Editing a nanobody against an S1 motif domain-containing protein

The target is an S1 motif domain-containing protein, or possibly one domain of it.

Target sequence: MAREEIKGTGVDGNYWKPNQEGQEIEGKIIEFISGDYGEQMTIKTPDGNMIDLPAHSDLQDKQRFLKEGDYIYVTLEKLIPNSNPKYNDKKVYKVEREVEEQEKLDD

Starting nanobody: QVQLVESGGGLVQSGDSLRLSCTASGRIDSMFFMGWYRQAPGKRRELVADIIGHHGKEYADSVKGRFTISRDNTKDTVYLQMNSLKPEDTAVYYCNAFYRKDRKDYWGKGTQVTVSS

Computed backbone of the complex, before any changes:
Amino acid sequence: MAREEIKGTGVDGNYWKPNQEGQEIEGKIIEFISGDYGEQMTIKTPDGNMIDLPAHSDLQDKQRFLKEGDYIYVTLEKLIPNSNPKYNDKKVYKVEREVEEQEKLDD
Amino acid sequence: QVQLVESGGGLVQSGDSLRLSCTASGRIDSMFFMGWYRQAPGKRRELVADIIGHHGKEYADSVKGRFTISRDNTKDTVYLQMNSLKPEDTAVYYCNAFYRKDRKDYWGKGTQVTVSS
């Protein structure tokens, strides 16, 4: 029997709150909702859990290209220090979407 | 409050077919997401197939080509046609639906499918 290291994902209740570079979540976009800090995505994880993603500007910029039903992988790629210590670090995300393979065109 | 009721499970032999049904009771709001999940003993629950709206059907790789999900909106029912069943398809199958209006996620109690070799 193999052993597998269990890593934290940044999930806290019904929210994904990543705080370490490399933390990742995946799932199917079920809807876009309005929160206190703007539009957010709600995803359904592979085992069926509903999780709200952050309302951070980098992610909001990228989610404009996504639609309900897309299966996505979101990784906290980088924490950028804020030059003004009054504000939080900026979080930069990598967002990937599964795409259906197109029917192949042979020769 | 909505309840989902699965039916159609059972004990079958490898190569057989089964059709699962899941019918919503209670409220009549349109379901946005409808899907089947399964859980075998000692394994995590996994997606089998789903429908989002009118355009999206998706299948787990392990069942693609063998299983077909369909929806009858007039009866608030989703079906899972399972062909060419294999022992590894043995699991409890759960119906799941998400109602956008109340943002509630509903699960059925599950129906057992057992496939003998």
């Amino acid at each position: 029997m193999a052993r597998e290291e269990i890593k934290g994902t940044g999930v806290d209740g019904n929210y994904w709150k990543p705080n370490q570079e490399g933390q990742e979540i995946e799932g199917k976009i079920i809807e876009f909702i309005s929160g206190d800090y703007g539009e957010q995505m709600t995803i359904k994880t592979p085992d069926g859990n509903m999780i709200d993603l952050p309302a951070h500007s980098d992610l909001q910029d990228k989610q404009r290209f996504l639609k309900e039903g897309d299966y996505i992988y979101v990784t906290l790629e980088k924490l950028i220090p804020n030059s003004n210590p009054k504000y939080n670090d900026k979080k930069v995300y990598k967002v990937e979407r599964e795409v259906e393979e197109q029917e192949k065109l042979d020769d | 409050q909505v309840q989902l009721v699965e039916s159609g499970g059972g004990l079958v032999q490898s190569g057989d077919s089964l059709r699962l049904s899941c019918t919503a009771s209670g409220r009549i709001d349109s379901m946005f997401f409808m899907g089947w999940y399964r859980q075998a003993p000692g394994k995590r629950r996994e997606l089998v197939a789903d429908i989002i709206g009118h355009h999206g059907k998706e299948y787990a790789d392990s069942v693609k080509g063998r299983f077909t999900i369909s929806r009858d909106n007039t009866k608030d029912t989703v079906y899972l046609q399972m062909n060419s069943l294999k022992p590894e398809d043995t699991a409890v199958y759960y119906c799941n639906a998400f109602y956008r209006k109340d943002r509630k996620d509903y699960w059925g109690k599950g129906t057992q499918v057992t496939v003998s070799s």

The site lies mostly on strands and mixes hydrophobic I30, I33 and M50 with basic K28 and K44 and acidic E31, D47, D52 and E68. All three of the nanobody's CDR loops reach it, as does part of the framework. Numbering runs sequentially along each chain and follows no antibody scheme.

All structures and binding outcomes here are computed predictions, not measurements. Each design is made from the best one so far, called the incumbent, and compared with it.

1. Would the binder bind better or worse after I28T and F98Y? I28 in CDR1 has no lasting contact, while F98 in CDR3 rests on target I30, E31 and M50. Better, by prediction, and both edits are kept. Y98 retains that packing and adds a hydrogen bond to target E31, though binder F32 leaves target E68. T28 makes no lasting contact either, so the new hydroxyl is a plausible reason, but neither edit is tested alone.

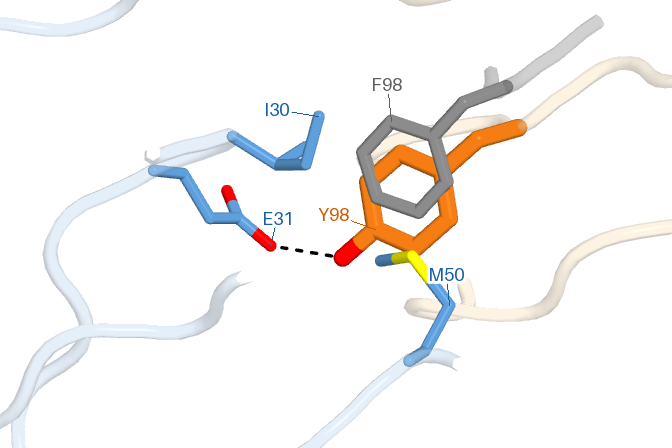
F98Y beside target I30, E31 and M50, with the old side chain gray, the new one orange and target residues blue. Dashes in these pictures mark polar contacts in a single prediction; some don't hold up in repeat predictions, and the text doesn't count them.

2. Is G56L, at a CDR2 glycine with no regular target contact, favourable or unfavourable for binding? Neither; it looks neutral in the prediction, and the incumbent stays. L56 only grazes target E68 and G69, while hydrogen bonds from binder L47 to target P46 and binder H55 to target E68 disappear. The leucine probably buries too little surface to help.

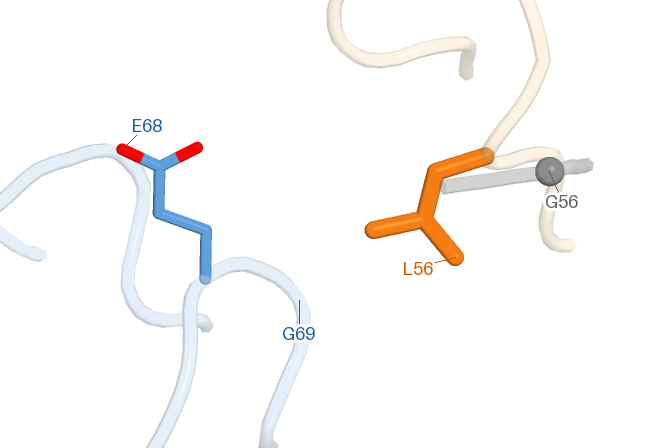
G56L beside target E68 and G69.

3. Should I worry that I52N and Y98F might wreck binding? I52 in CDR2 leans on target K28, and Y98 covers target I30, E31 and M50, hydrogen-bonding to E31. Yes, binding is predicted to be far worse. No reliable bound arrangement emerges, so new contacts cannot be read. Since the starting design accommodates F98, suspicion falls on the polar asparagine replacing a hydrophobic contact.

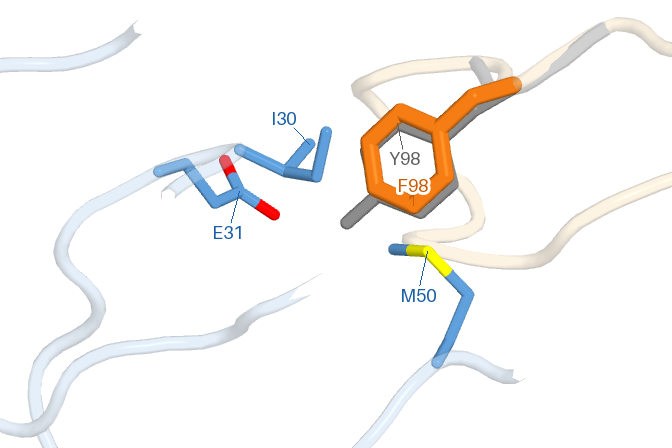
Y98F, laid onto the incumbent's pose, with target I30, E31 and M50.

4. Does a design with I52W, E58R and D105G outperform the incumbent? I52 touches target K28, E58 in CDR2 forms a salt bridge with it, and D105 in CDR3 pairs with target K44 and touches M50. No, it is predicted to underperform badly, and its placement is uncertain. Removing two salt bridges and putting a positive arginine near target K28 could explain this, as could the tryptophan's bulk.

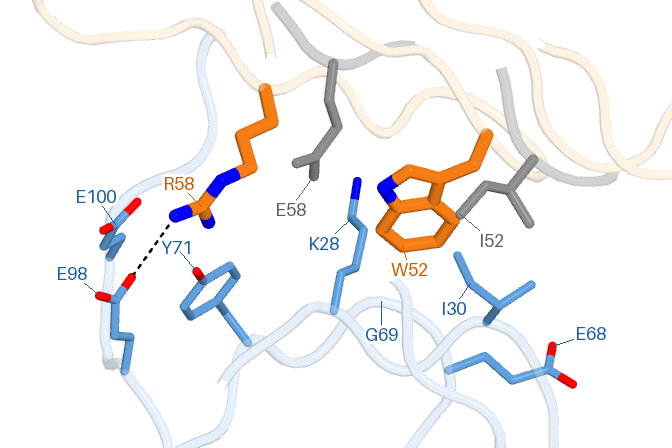
I52W and E58R with target residues including K28, I30, E68 and G69.

5. Would binding be better or worse after F33Y, D50W and I52V? F33 in CDR1 lies against target I30 and K44, while D50 in CDR2 forms a salt bridge with target K28, which I52 also touches. Far worse, the prediction says, with no dependable complex to inspect. Replacing a small charge partner with tryptophan seems costly, but the three effects cannot be separated.

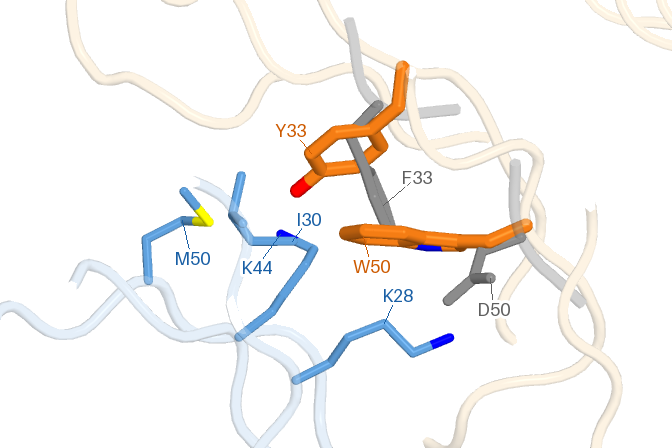
F33Y and D50W, laid onto the incumbent's pose, with target K28, I30, K44 and M50.

6. Is F33I, which replaces the ring lying on target I30 and K44, favourable or unfavourable? Unfavourable for predicted binding. Binder I33 keeps the contact with target I30 but loses K44, and a new hydrogen bond from binder R100 to the target I30 backbone does not compensate. A broad, flat ring probably fits this surface better than a branched chain.

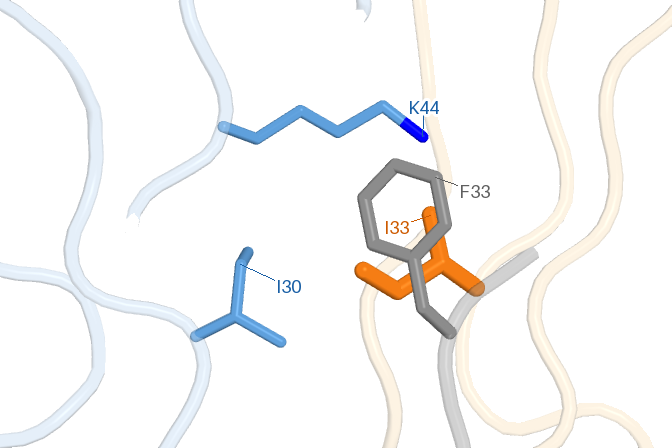
F33I beside target I30 and K44.

7. Is there reason to fear for binding with M31L, F33T and I52F? M31 in CDR1 has no stable contact, F33 meets target I30 and K44, and I52 meets target K28. Yes, binding is expected to worsen greatly, and the nanobody cannot be placed with confidence. Losing the ring at binder position 33 is a likely contributor, given design 6.

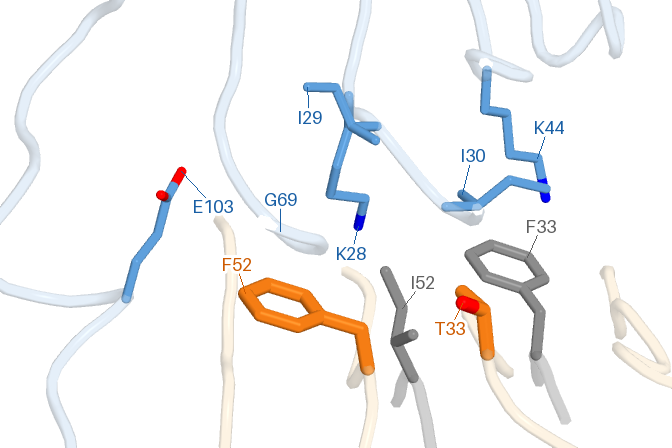
I52F and F33T with target residues including K28, I30, K44 and G69.

8. Does the combination of F32K, I52F and R100S beat the incumbent? F32 in CDR1 sits on target I30, I52 sits on target K28, and R100 in CDR3 forms salt bridges with target E31 and E68. Yes, it is predicted to bind better and becomes the incumbent. K32 still touches target I30, hydrogen-bonds to its backbone and takes over both salt bridges, while S100 merely brushes E31. F52 spreads across target K28, I30, E68 and G69, and the backbone bond from binder L47 to target P46 is lost. The relocated positive charge and the wider packing may both help, though no edit is isolated.

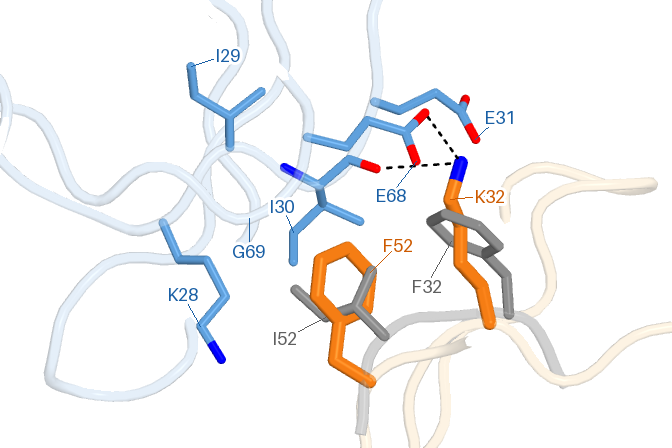
I52F and F32K with target K28, I29, I30, E31, E68 and G69.

9. Would the binder do better or worse with F33L, given that F33 now rests on target K44? Worse, according to the prediction. L33 touches target K28 and K44, binder L47 regains its bond to target P46, and binder R103 gains packing against target E31. These contacts do not explain the decline, but a second aliphatic replacement faring worse suggests that the ring's shape matters.

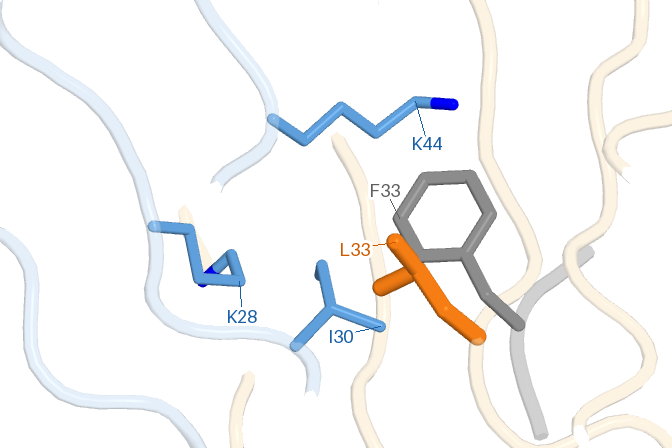
F33L beside target K28, I30 and K44.

10. Are D50E and F52W favourable or unfavourable together? D50 pairs with target K28, and F52 covers target K28, I30, E68 and G69. Strongly unfavourable, as modelled. W52 touches the same residues, E50 bridges both target K28 and K44, and binder Y37 gains a hydrogen bond to K44. However, binder D105 loses its salt bridge to that lysine, and binder K32 its packing on target I30. The larger side chains may be nudging their neighbours out of place.

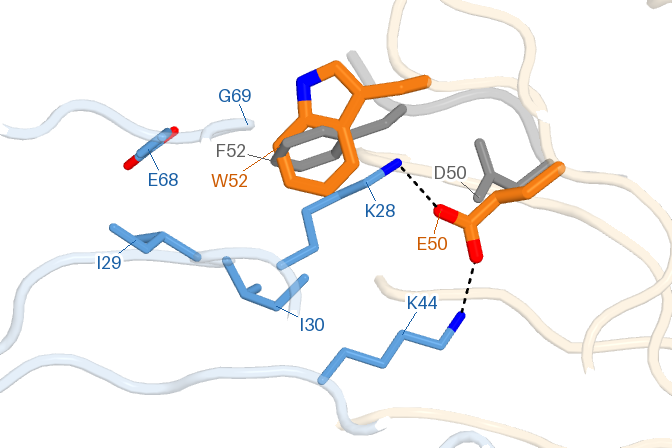
F52W and D50E with target residues including K28, I30, K44 and E68.

11. Should I be concerned about K32Y, F33D and N96Y? K32 grips target I30 and pairs with E31 and E68, F33 lies on target K44, and N96 in CDR3 hydrogen-bonds to that lysine. Yes, predicted binding falls sharply, leaving no trustworthy pose. Removing a positive charge and a useful ring while enlarging a small polar residue probably disrupts too much of the interface.

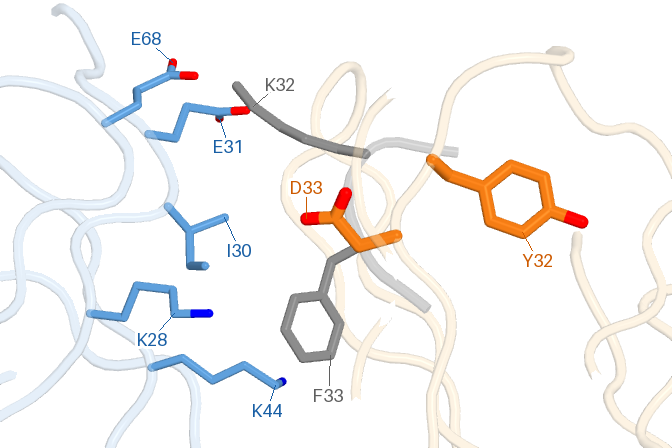
K32Y and F33D, laid onto the incumbent's pose, with target K28, I30, E31, K44 and E68.

12. Does the D50A and Y98K design outperform the incumbent? D50 forms a salt bridge with target K28, and Y98 lies over target I30, E31 and M50, with a hydrogen bond to E31. No, its computed binding is far poorer and its position is unresolved. Alanine cannot pair with a charge, and lysine is probably a poor substitute for a ring on this partly hydrophobic patch.

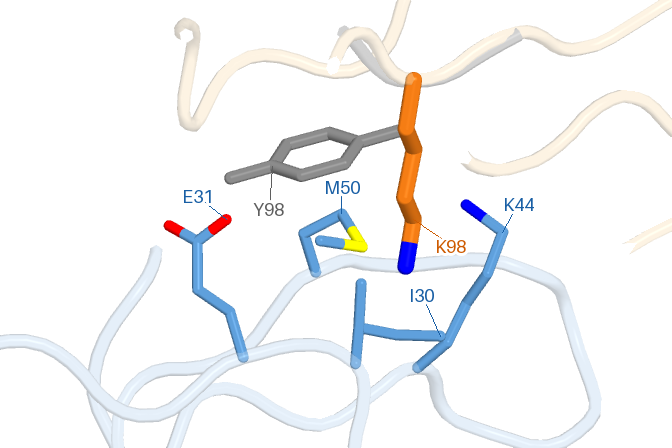
Y98K, laid onto the incumbent's pose, with target I30, E31, K44 and M50.

13. Would binding strengthen or weaken after H55V, E58D and N96M? H55 in CDR2 touches target E68, E58 pairs with target K28, and N96 hydrogen-bonds to target K44. It is predicted to weaken greatly, with no convincing bound arrangement. The shorter aspartate may reach its partner less well, and methionine lacks the amide that bonds to K44, but the blame cannot be assigned.

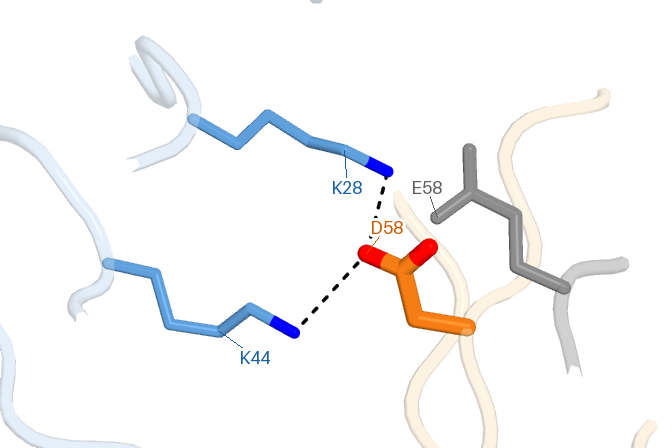
E58D with target K28 and K44.

14. Is D105N favourable or unfavourable, given that D105 forms a salt bridge with target K44 and touches M50? Favourable, by prediction, and it joins the incumbent. N105 keeps the M50 contact and hydrogen-bonds to both target K44 and the G48 backbone, while binder S100 gains a hydrogen bond to target E31. An amide can donate hydrogen bonds as well as accept them, which here seems worth more than the charge.

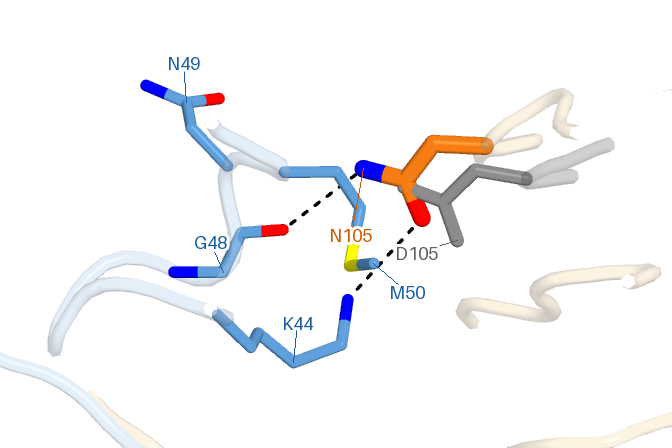
D105N beside target K44, G48, N49 and M50.

15. Should I worry about G56L and K101G? Neither G56 nor K101, in CDR3, is in steady contact with the target. Yes, binding is predicted to become much worse. The new residues make no steady contact either. Target K44 loses its hydrogen bonds to binder N96 and N105 and engages Y37 and D50 instead, while binder H55 leaves target E68. Since G56L alone looks neutral on an earlier incumbent, the glycine may be loosening CDR3.

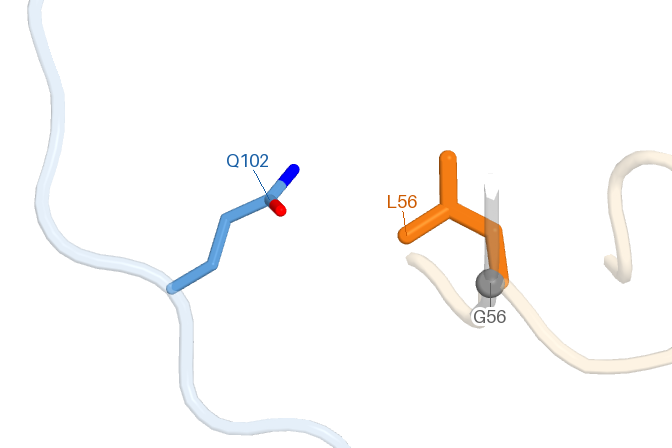
G56L with target Q102, with the incumbent laid onto the new pose.

16. Does G56L with E58S outdo the incumbent? G56 has no regular partner, while E58 forms a salt bridge with target K28. No, it is expected to bind less well. L56 rests on target G69, and S58 makes only a hydrogen bond to K28. Binder H55 loses its packing on target E68, and binder S100 its bond to target E31. The missing charge pair is a plausible cause.

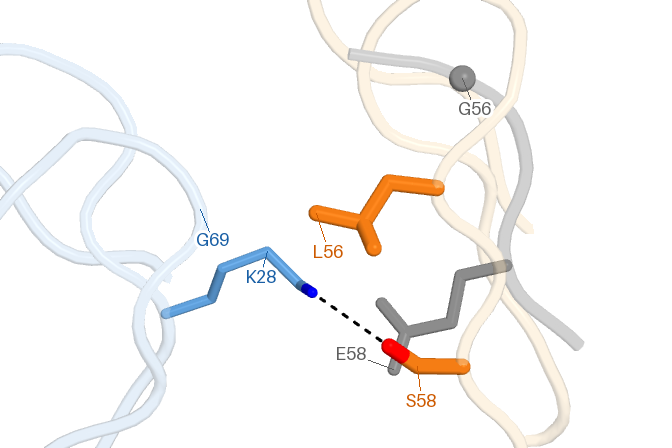
E58S and G56L beside target K28 and G69.

17. Would the binder bind better or worse after G56L and Y99D? Neither G56 nor Y99, in CDR3, keeps a target contact. Far worse, in the prediction. The replacements also lack lasting contacts, but binder H55, S100 and N105 lose interactions with target E68, E31 and K44, respectively, and K44 picks up binder Y37 and D50. Y99 may support the shape of CDR3, though its edit is not tested alone.

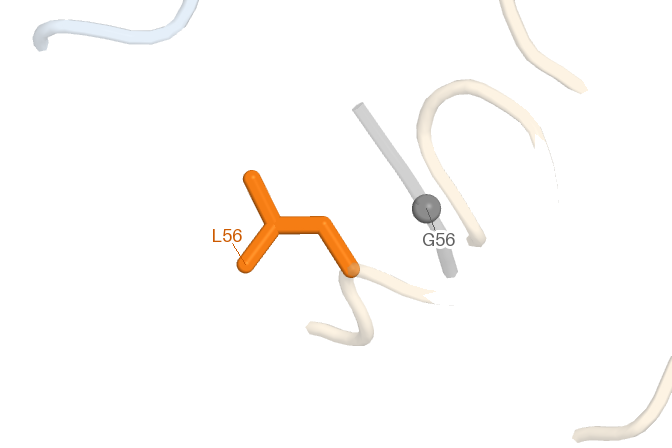
G56L, with no target residue near enough to be drawn.

The best overall is design 14, which carries I28T, F32K, I52F, F98Y, R100S and D105N. It is predicted to bind far better than the starting nanobody, with moderate confidence in the modelled interface.

Final nanobody: QVQLVESGGGLVQSGDSLRLSCTASGRTDSMKFMGWYRQAPGKRRELVADIFGHHGKEYADSVKGRFTISRDNTKDTVYLQMNSLKPEDTAVYYCNAYYSKDRKNYWGKGTQVTVSS

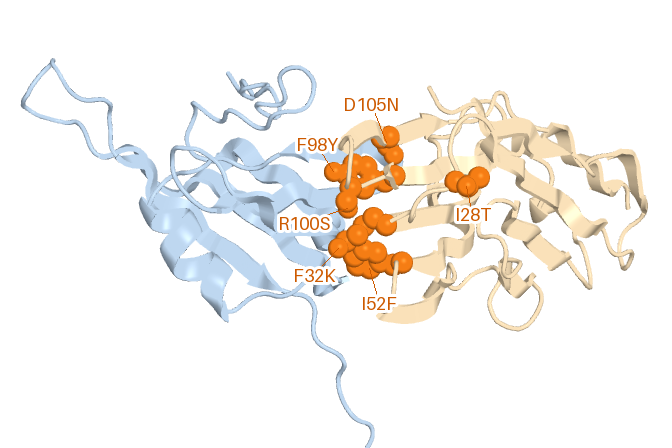
The whole final complex, with the target pale blue, the binder pale orange and side chains that differ from the start as orange spheres.

What does this target want from a binder? The predictions favour aromatic rings around target I30: binder F33, which also reaches target K44, F52, which extends over K28, E68 and G69, and Y98, which covers M50 and bonds to E31. Only at position 33 is that preference supported by single edits.

They also favour different partners for the two target lysines. K28 takes the acids D50 and E58, while K44 takes the neutral amides N96 and N105. Binder K32, accompanied by a small S100, supplies positive charge to target E68, and binder R103 pairs with target E31 and D52. Framework Y37, R45 and W107 meet the target around D47 and G48, although they, like R103, are never edited.

The predictions argue against removing the ring at binder position 33. With less certainty, because the edits come in groups, they also discourage replacing D50, E58 or N96, putting tryptophan or a small residue at 52, and disturbing Y99 or K101, which may hold CDR3 in shape without gripping the target themselves.